A nanobody against nitrogen regulatory protein P-II

The nanobody covers a patch of an alphaproteobacterial nitrogen regulatory protein P-II made up of a proline-containing helix, neighbouring strands and a largely polar loop. All structures and outcomes here are computed, and none is measured in a laboratory.

Target sequence: MTLPGTERTRVEILVDAPLVPQIVTLLGKHAIRGHTVMPTLSGEGEAGTWDDDLITSAQHKVTVLVVAEPGKADAFIEDIRPLLDSYGLIVMLSTINVLRPEKFA

Starting nanobody: QVQLVESGGGLVQAGGSLRLSCAASGRSFRIIAMGWFRQAPGKERDIVAAIDWKSGKPYYADSVKGRFTISRDNAKNTVYLQMNSLKPEDTAVYYCNALYLNLDSGMKELSWGQGTQVTVSS

Folding the sequences together gives this model.
């Protein structure tokens, strides 16, 4: 347990790269001001495989990392919930404590 | 920083066609994906179409499937949106975007164009 008011929601979203701008647009709708787009090297899911190999024509998937105030995160999650199947999203949530809570208001 | 310049917008009658273009330029970058969004007055900006740069796999909003086609020219760093069977509800400012790898920083970055107006009259 840490100082009061430091708990935030960490959201990790595995998504096809062309759909990242839609994710960012929805984050902005909920006044979530920061995100990080992290690469993936390769993977496999029900819809097939992906990688970032320059030789293959496989599609690209990335992870969007978000840390947000829990109320904003909850609202954002409700907007993306209908997109889970159509966009093929994998969304993971965890509760974390941040050292600079004012950056994630 | 990658700059995106849209062109091809304008006024067209319902049932008509327009072709939008968006060219990416800048230093030391590699395009990962490009796409088109639109925003009508009083509405939120929303996806229209997107394309994975390497594979060419397209994605479309339900409202434009069968009418709009996204494509790209790898050599020109340019994405296109062919808009057919236009309807008044397609009236909006259309924005190009790109997700790209900044080769100087190693970061994946997102850029938006300034937008081009498309107006579809009855």
């Amino acid at each position: 347990m840490t100082l009061p008011g430091t708990e935030r929601t960490r959201v990790e979203i595995l998504v096809d790269a062309p759909l990242v701008p839609q994710i960012v647009t929805l984050l902005g709708k909920h006044a979530i001001r920061g995100h990080t787009v992290m690469p993936t090297l390769s993977g496999e899911g029900e819809a097939g495989t992906w990688d970032d190999d320059l030789i293959t024509s496989a599609q690209h998937k990335v992870t969007v990392l978000v840390v947000a105030e829990p109320g904003k995160a909850d609202a954002f999650i409700e907007d993306i919930r209908p997109l889970l199947d159509s966009y093929g999203l994998i969304v993971m949530l965890s509760t974390i404590n941040v050292l600079r809570p004012e950056k994630f208001a | 920083q990658v700059q995106l310049v849209e062109s091809g917008g304008g006024l067209v009658q319902a049932g008509g066609s327009l072709r939008l273009s968006c060219a990416a330029s800048g230093r030391s970058f590699r395009i990962i994906a490009m796409g088109w969004f639109r925003q009508a007055p009083g509405k939120e900006r929303d996806i229209v179409a997107a394309i994975d740069w390497k594979s060419g796999k397209p994605y479309y909003a339900d409202s434009v499937k069968g009418r709009f086609t996204i494509s790209r020219d790898n050599a020109k760093n340019t994405v296109y949106l062919q808009m057919n069977s236009l309807k008044p509800e397609d009236t909006a400012v259309y924005y190009c975007n790109a997700l790209y790898l900044n080769l100087d920083s190693g970061m994946k970055e997102l850029s938006w164009g300034q937008g081009t107006q498309v107006t579809v009259s009855s």

Numbering runs sequentially along each chain and follows no antibody scheme. The starting nanobody is the first running best.

Suppose D52V and K54S are present. Is the nanobody predicted to be a poorer binder?

Result: Yes, a poorer one. In the binder's CDR2, Asp52 hydrogen-bonds to the side chain and backbone of target His60, and Lys54 to the backbone of target Leu54. Valine lacks a polar group and serine lacks lysine's reach, which may matter, but the mutant cannot be placed reliably on the target.

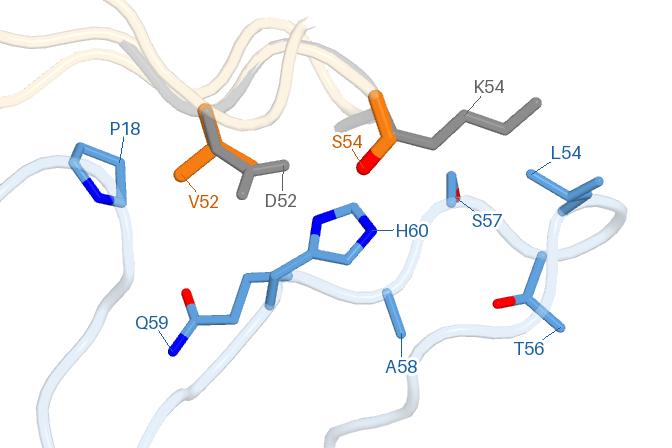
K54S and D52V overlaid on the earlier pose near target Pro18, Leu54 and His60, with old side chains gray, new ones orange and target residues blue. Dashes in these pictures mark polar contacts in a single prediction; a bond that most other predictions lack is treated as absent in the text.

How is predicted binding affected by I51F, D52I and S55Y?

Result: Very negatively. Binder Ile51 only grazes target Pro18, and binder Ser55 the target loop from Ser57 to Gln59. Aromatic rings at both positions may crowd CDR2 just as it loses the carboxylate of Asp52. No dependable pose emerges to confirm this.

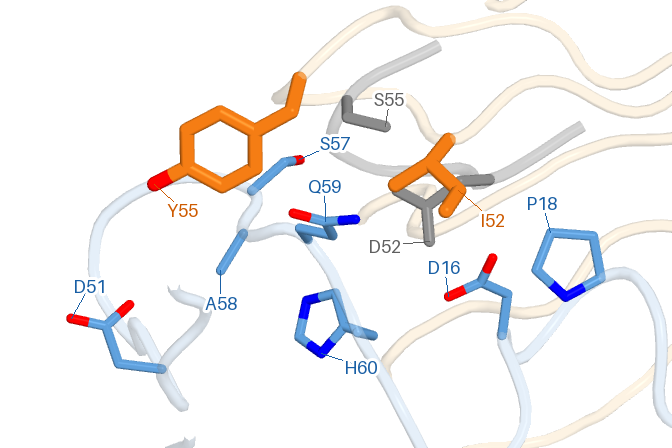
D52I and S55Y with target Pro18, Ser57, Gln59 and His60.

Is the D104S, K108L mutant expected to bind more tightly than the running best?

Result: Yes, it is, and both replacements carry forward. In CDR3, binder Lys108 lies against target Val62, whereas Leu108 meets target Val37 and Pro39. This nonpolar strand surface plausibly suits leucine better than a charged side chain. Binder position 104 has no lasting contact before or after, though its contribution cannot be separated. Elsewhere, binder Lys54 trades packing against target Leu54 for a hydrogen bond to the backbone of target Asp51.

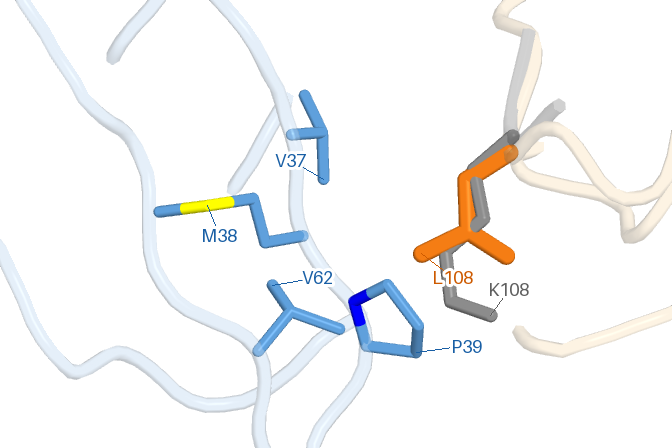
K108L with target Val37, Met38, Pro39 and Val62.

What is the predicted binding consequence of A33M and Y59W?

Result: Greatly reduced binding. Binder Ala33 sits against target Ala17 and Pro18. Binder Tyr59 covers target Pro18 and Leu19 and hydrogen-bonds to target Asp16 and Gln59. Both replacements add bulk at the start of the helix, and tryptophan lacks the hydroxyl. Crowding is plausible, but the mutant's placement is uncertain.

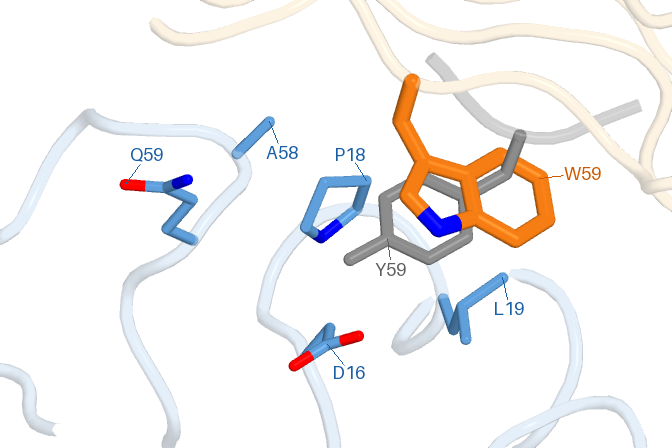
Y59W with target Asp16, Pro18, Leu19 and Gln59.

Would the D52V, L108V mutant be preferred over the running best for engaging the target?

Result: No; neither is predicted to bind better, so the running best stays. Binder Val108 still reaches target Val37 and Pro39. Binder Val52 keeps target Pro18 but loses the hydrogen bonds to target His60, which suggests that those bonds are dispensable in this setting.

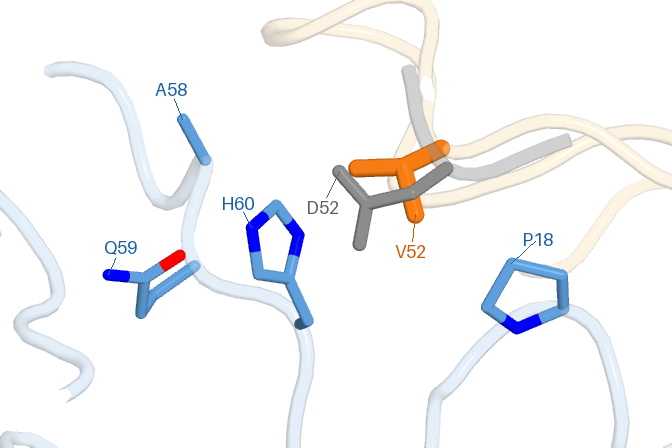
D52V with target Pro18, Ala58, Gln59 and His60.

Suppose R30S and I32Y are present. Does the nanobody become a poorer binder?

Result: No, it is predicted to be a better one, and both replacements carry forward. In CDR1, binder Ile32 touches only target His60. Tyr32 spreads across target Ala17, Pro39, His60 and Val62, and its backbone hydrogen-bonds to His60. Binder position 30 makes only glancing contact either way. A ring bridging helix and strands is the likelier explanation, although neither replacement is tested alone.

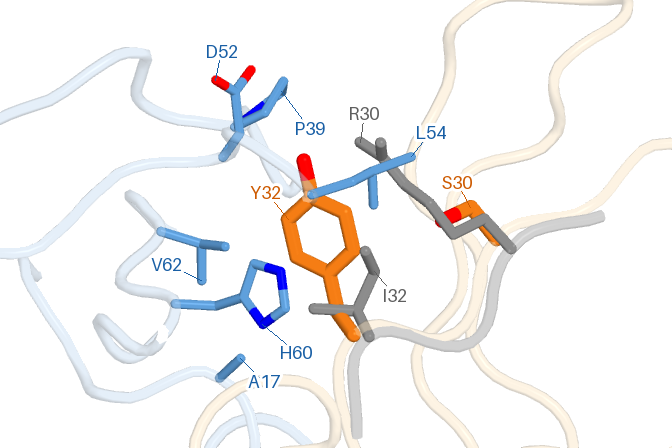
I32Y and R30S with target Ala17, Pro39, Leu54, His60 and Val62.

How is predicted binding affected by S30F and K54F?

Result: Negatively. Binder Phe30 gains contact with target Leu54. However, binder Lys54 in the running best forms a salt bridge with target Asp51 and hydrogen-bonds to target Thr56 and the loop's backbone. Phe54 merely rests against target Leu54 and His60, and binder Tyr32 loses its backbone hydrogen bond. The acidic loop probably favors an amine over a nonpolar ring.

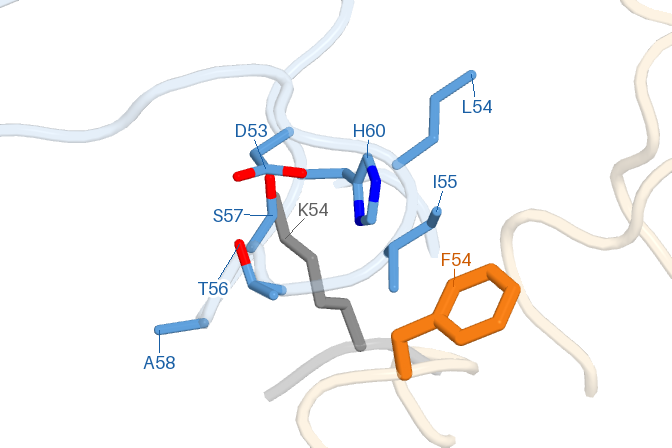
K54F with target Asp53, Leu54, Thr56, Ala58 and His60.

Is the I31V, A50K mutant expected to bind more tightly than the running best?

Result: No; predicted binding is much weaker. Binder Ile31 only brushes target His60, while binder Ala50 sits directly against target Pro18. A long, charged lysine may not fit where a methyl group does, though there is no trustworthy pose to show it.

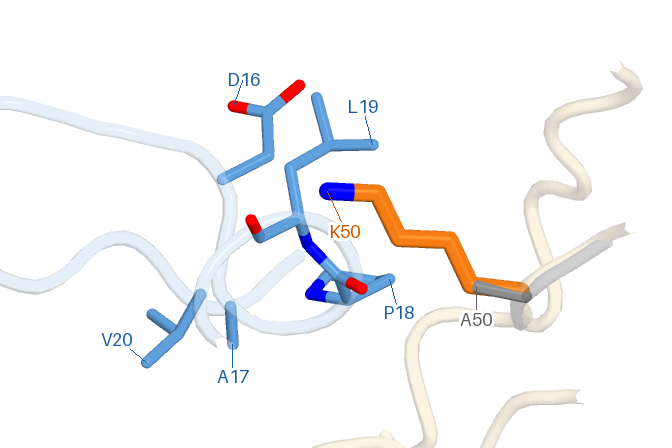
A50K overlaid on the earlier pose, with target residues Asp16 through Val20.

What is the predicted binding consequence of D52I and Y59T?

Result: Greatly reduced binding. Binder Ile52 keeps target Pro18 but loses the hydrogen bonds to target His60. Binder Thr59 scarcely reaches target Leu19 and gives up tyrosine's contacts with target Asp16, Pro18 and Gln59. Binder Tyr32 and Lys54 also lose contacts. Since the similarly nonpolar valine is tolerated at 52 in one mutant, shortening Tyr59 is the stronger suspect.

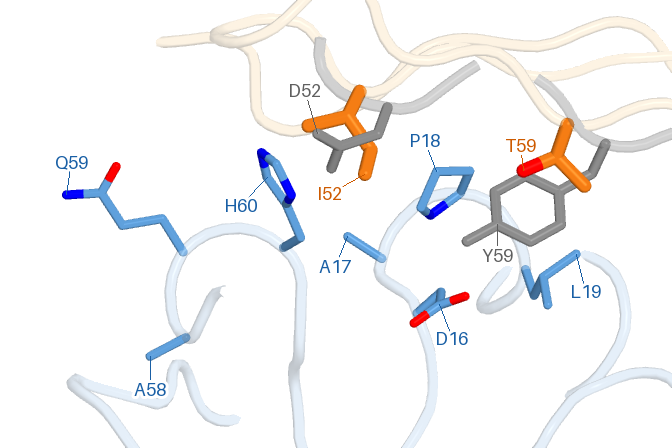
D52I and Y59T with target Asp16, Pro18, Leu19, Gln59 and His60.

Would the Y32D, Y59H, N97V mutant be preferred over the running best?

Result: No, the running best is predicted to bind better. Binder Asp32 hydrogen-bonds to target His60 but no longer reaches target Ala17, Pro39 or Val62. Binder His59 preserves much of tyrosine's packing but not its hydrogen bond to target Asp16. Binder Val97 touches target Pro21 as asparagine does, so the losses at 32 and 59 seem the likelier causes.

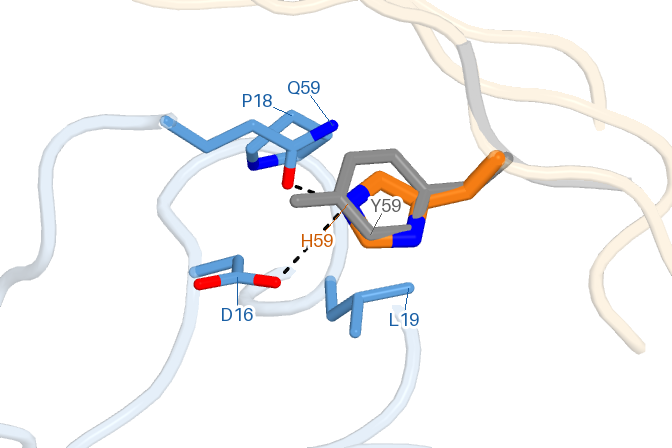
Y59H with target Asp16, Pro18, Leu19 and Gln59.

Suppose D52N and Y59R are present. Is the nanobody predicted to be a poorer binder?

Result: Yes, a far poorer one. The binder loses a negative charge beside target His60, and its flat ring over target Pro18 and Leu19 becomes a flexible, positively charged chain. Either could disturb the fit, but without a reliable pose the cause stays open.

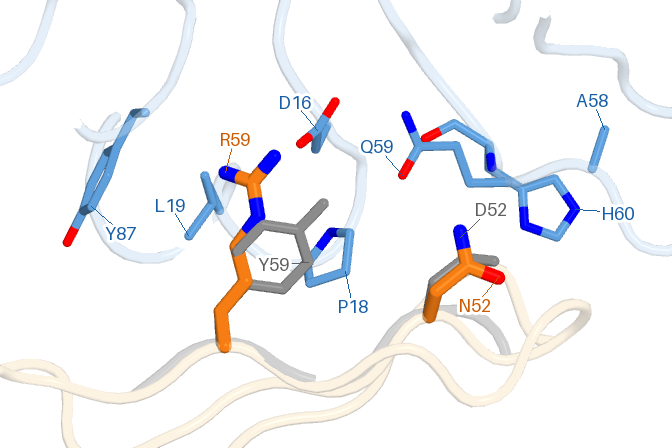
Y59R and D52N overlaid on the earlier pose, with target Asp16, Pro18, Gln59 and His60.

How is predicted binding affected by S30R, S105T and M107Q?

Result: Positively, and all three carry forward. The restored binder Arg30 forms a salt bridge with target Asp52 and leans on target Leu54, which serine hardly reaches. Binder Tyr32 also gains a hydrogen bond to target Asp52. Arginine lacks this salt bridge in the earlier designs, so its value may depend on having Tyr32 nearby. Binder positions 105 and 107 make no persistent contact before or after, but could act indirectly.

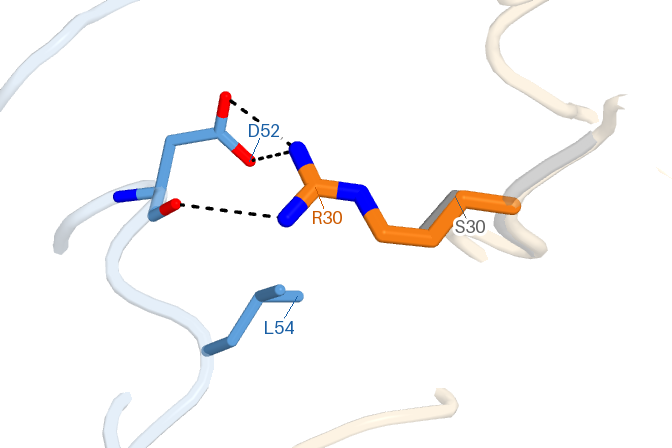
S30R with target Asp52 and Leu54.

Is the D52N, L108I mutant expected to bind more tightly than the running best?

Result: No; predicted binding is much weaker. Binder Asn52 loses aspartate's hydrogen bonds to target His60 and only skims the surface. Binder Ile108 keeps target Val37 and Pro39 but loses Met38 and Val62, which leucine reaches in the running best. Binder Tyr32 also loses contacts. Because valines at 52 and 108 are tolerated in an earlier design, the local changes do not fully explain so large a drop.

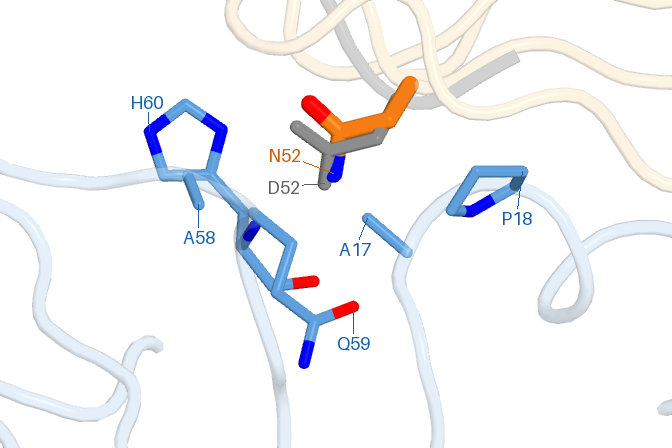
D52N with target Pro18, Ala58, Gln59 and His60.

What is the predicted binding consequence of Y32W and L108F?

Result: Reduced binding. Binder Trp32 retains much of tyrosine's footprint but loses target Ala17 and the hydrogen bond to target Asp52. The salt bridge from binder Arg30 also disappears. Binder Phe108 touches target Val37 and Pro39 but misses Met38 and Val62. Shape appears to count for more than nonpolar bulk here.

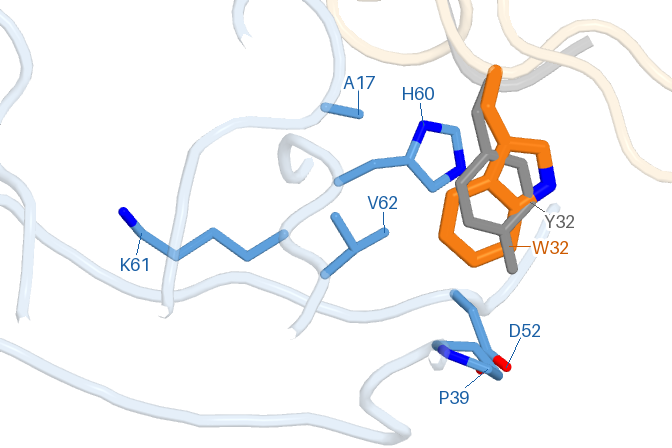
Y32W with target Ala17, Pro39, Asp52, His60 and Val62.

Would the L108W, L110H mutant be preferred over the running best?

Result: No, the running best is predicted to bind far better. Binder Leu108 covers the nonpolar strand patch, and binder Leu110 meets target Pro21 and Val24 on the helix. Tryptophan may be too large and histidine too polar for these sites, though the mutant has no well-defined pose to check.

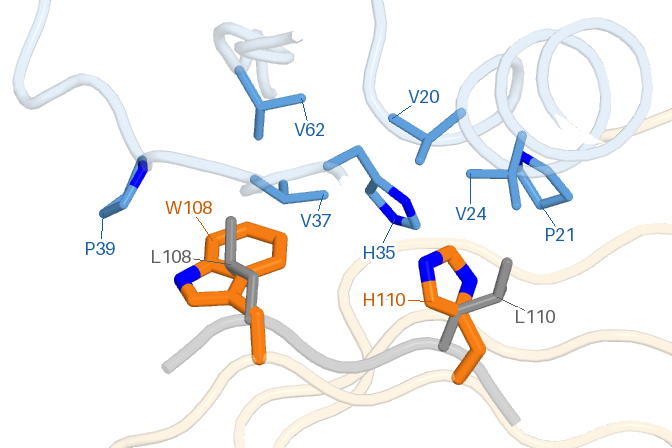
L108W and L110H with target Pro21, Val24, Val37, Pro39 and Val62.

Suppose Y32F and A50M are present. Is the nanobody predicted to be a poorer binder?

Result: Yes, a much poorer one. Lacking the hydroxyl, binder Phe32 loses the hydrogen bond to target Asp52, and it also leaves target Pro39. Binder Met50 extends past target Pro18 to Pro21, while binder Asp52 loses its packing against target His60. Methionine may wedge the surfaces apart despite its added contact, but its effect cannot be separated from that of Phe32.

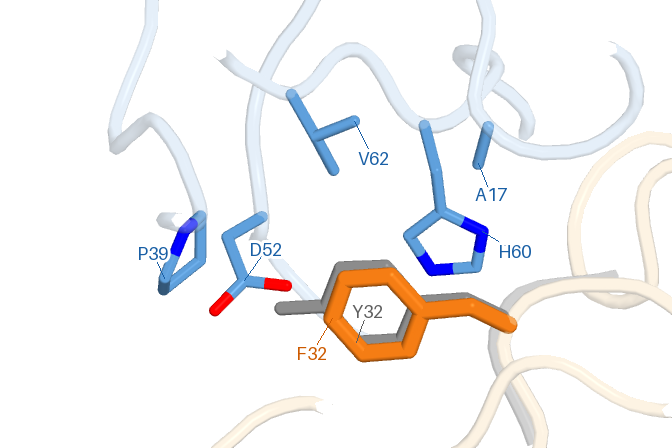
Y32F with target Ala17, Pro39, Asp52, His60 and Val62.

How is predicted binding affected by A33Y, A50M and L99M?

Result: Very negatively. Binder Ala33, Ala50 and Leu99 together cradle target Ala17, Pro18 and Val20. Enlarging both alanines probably leaves too little room for the helix. The mutant cannot be positioned with confidence, and the role of binder Met99 is unknown.

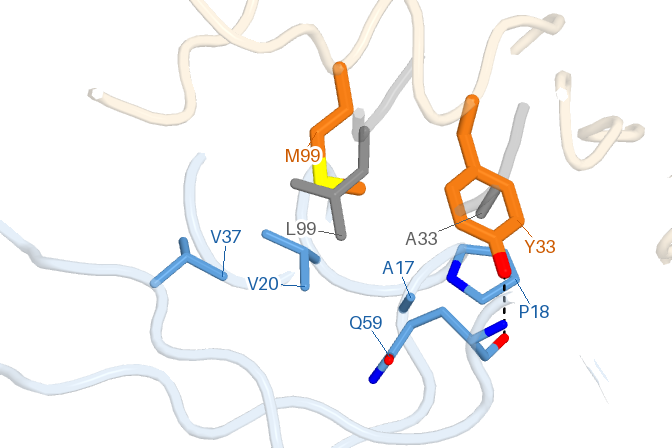
A33Y and L99M with target Ala17, Pro18 and Val20.

The overall best design is the running best reached with S30R, S105T and M107Q, and it is predicted to bind far better than the starting nanobody. With Arg30 restored, it differs from the start by I32Y, D104S, S105T, M107Q and K108L.

Final nanobody: QVQLVESGGGLVQAGGSLRLSCAASGRSFRIYAMGWFRQAPGKERDIVAAIDWKSGKPYYADSVKGRFTISRDNAKNTVYLQMNSLKPEDTAVYYCNALYLNLSTGQLELSWGQGTQVTVSS

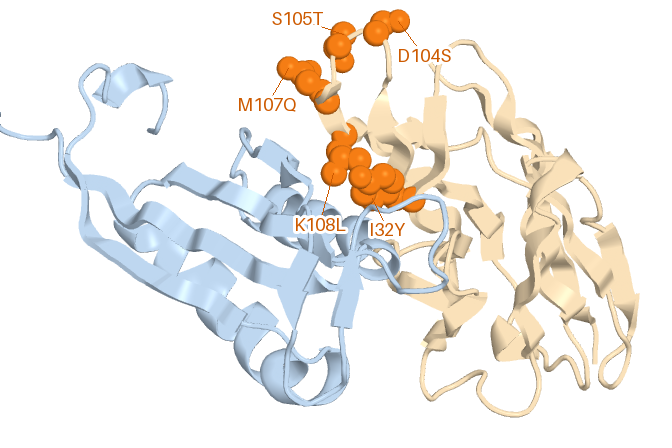
The whole final complex, with the target pale blue, the binder pale orange and the side chains that differ from the start as orange spheres.

Against the target helix, the predictions favor small side chains at binder positions 33 and 50, with tyrosine at 59 supplying both packing and hydrogen bonds. Binder Leu99 and Leu110 add nonpolar cover, as do the unvaried framework residues Phe37, Ile47 and Trp112. Over the strands, the predictions favor leucine at binder position 108 and tyrosine at 32, where the ring spans helix and strands and the hydroxyl can reach the loop. Facing the loop, they favor the positive charges of binder Arg30 and Lys54, along with binder Asp52 beside target His60, although valine is tolerated there in one mutant.

The predictions argue against bulk at binder positions 33 and 50, aromatic rings at 108, loss of the amine at 54, and replacement of Tyr32 or Tyr59 even by other aromatics. Every mutant combines replacements, so each of these preferences is an inference.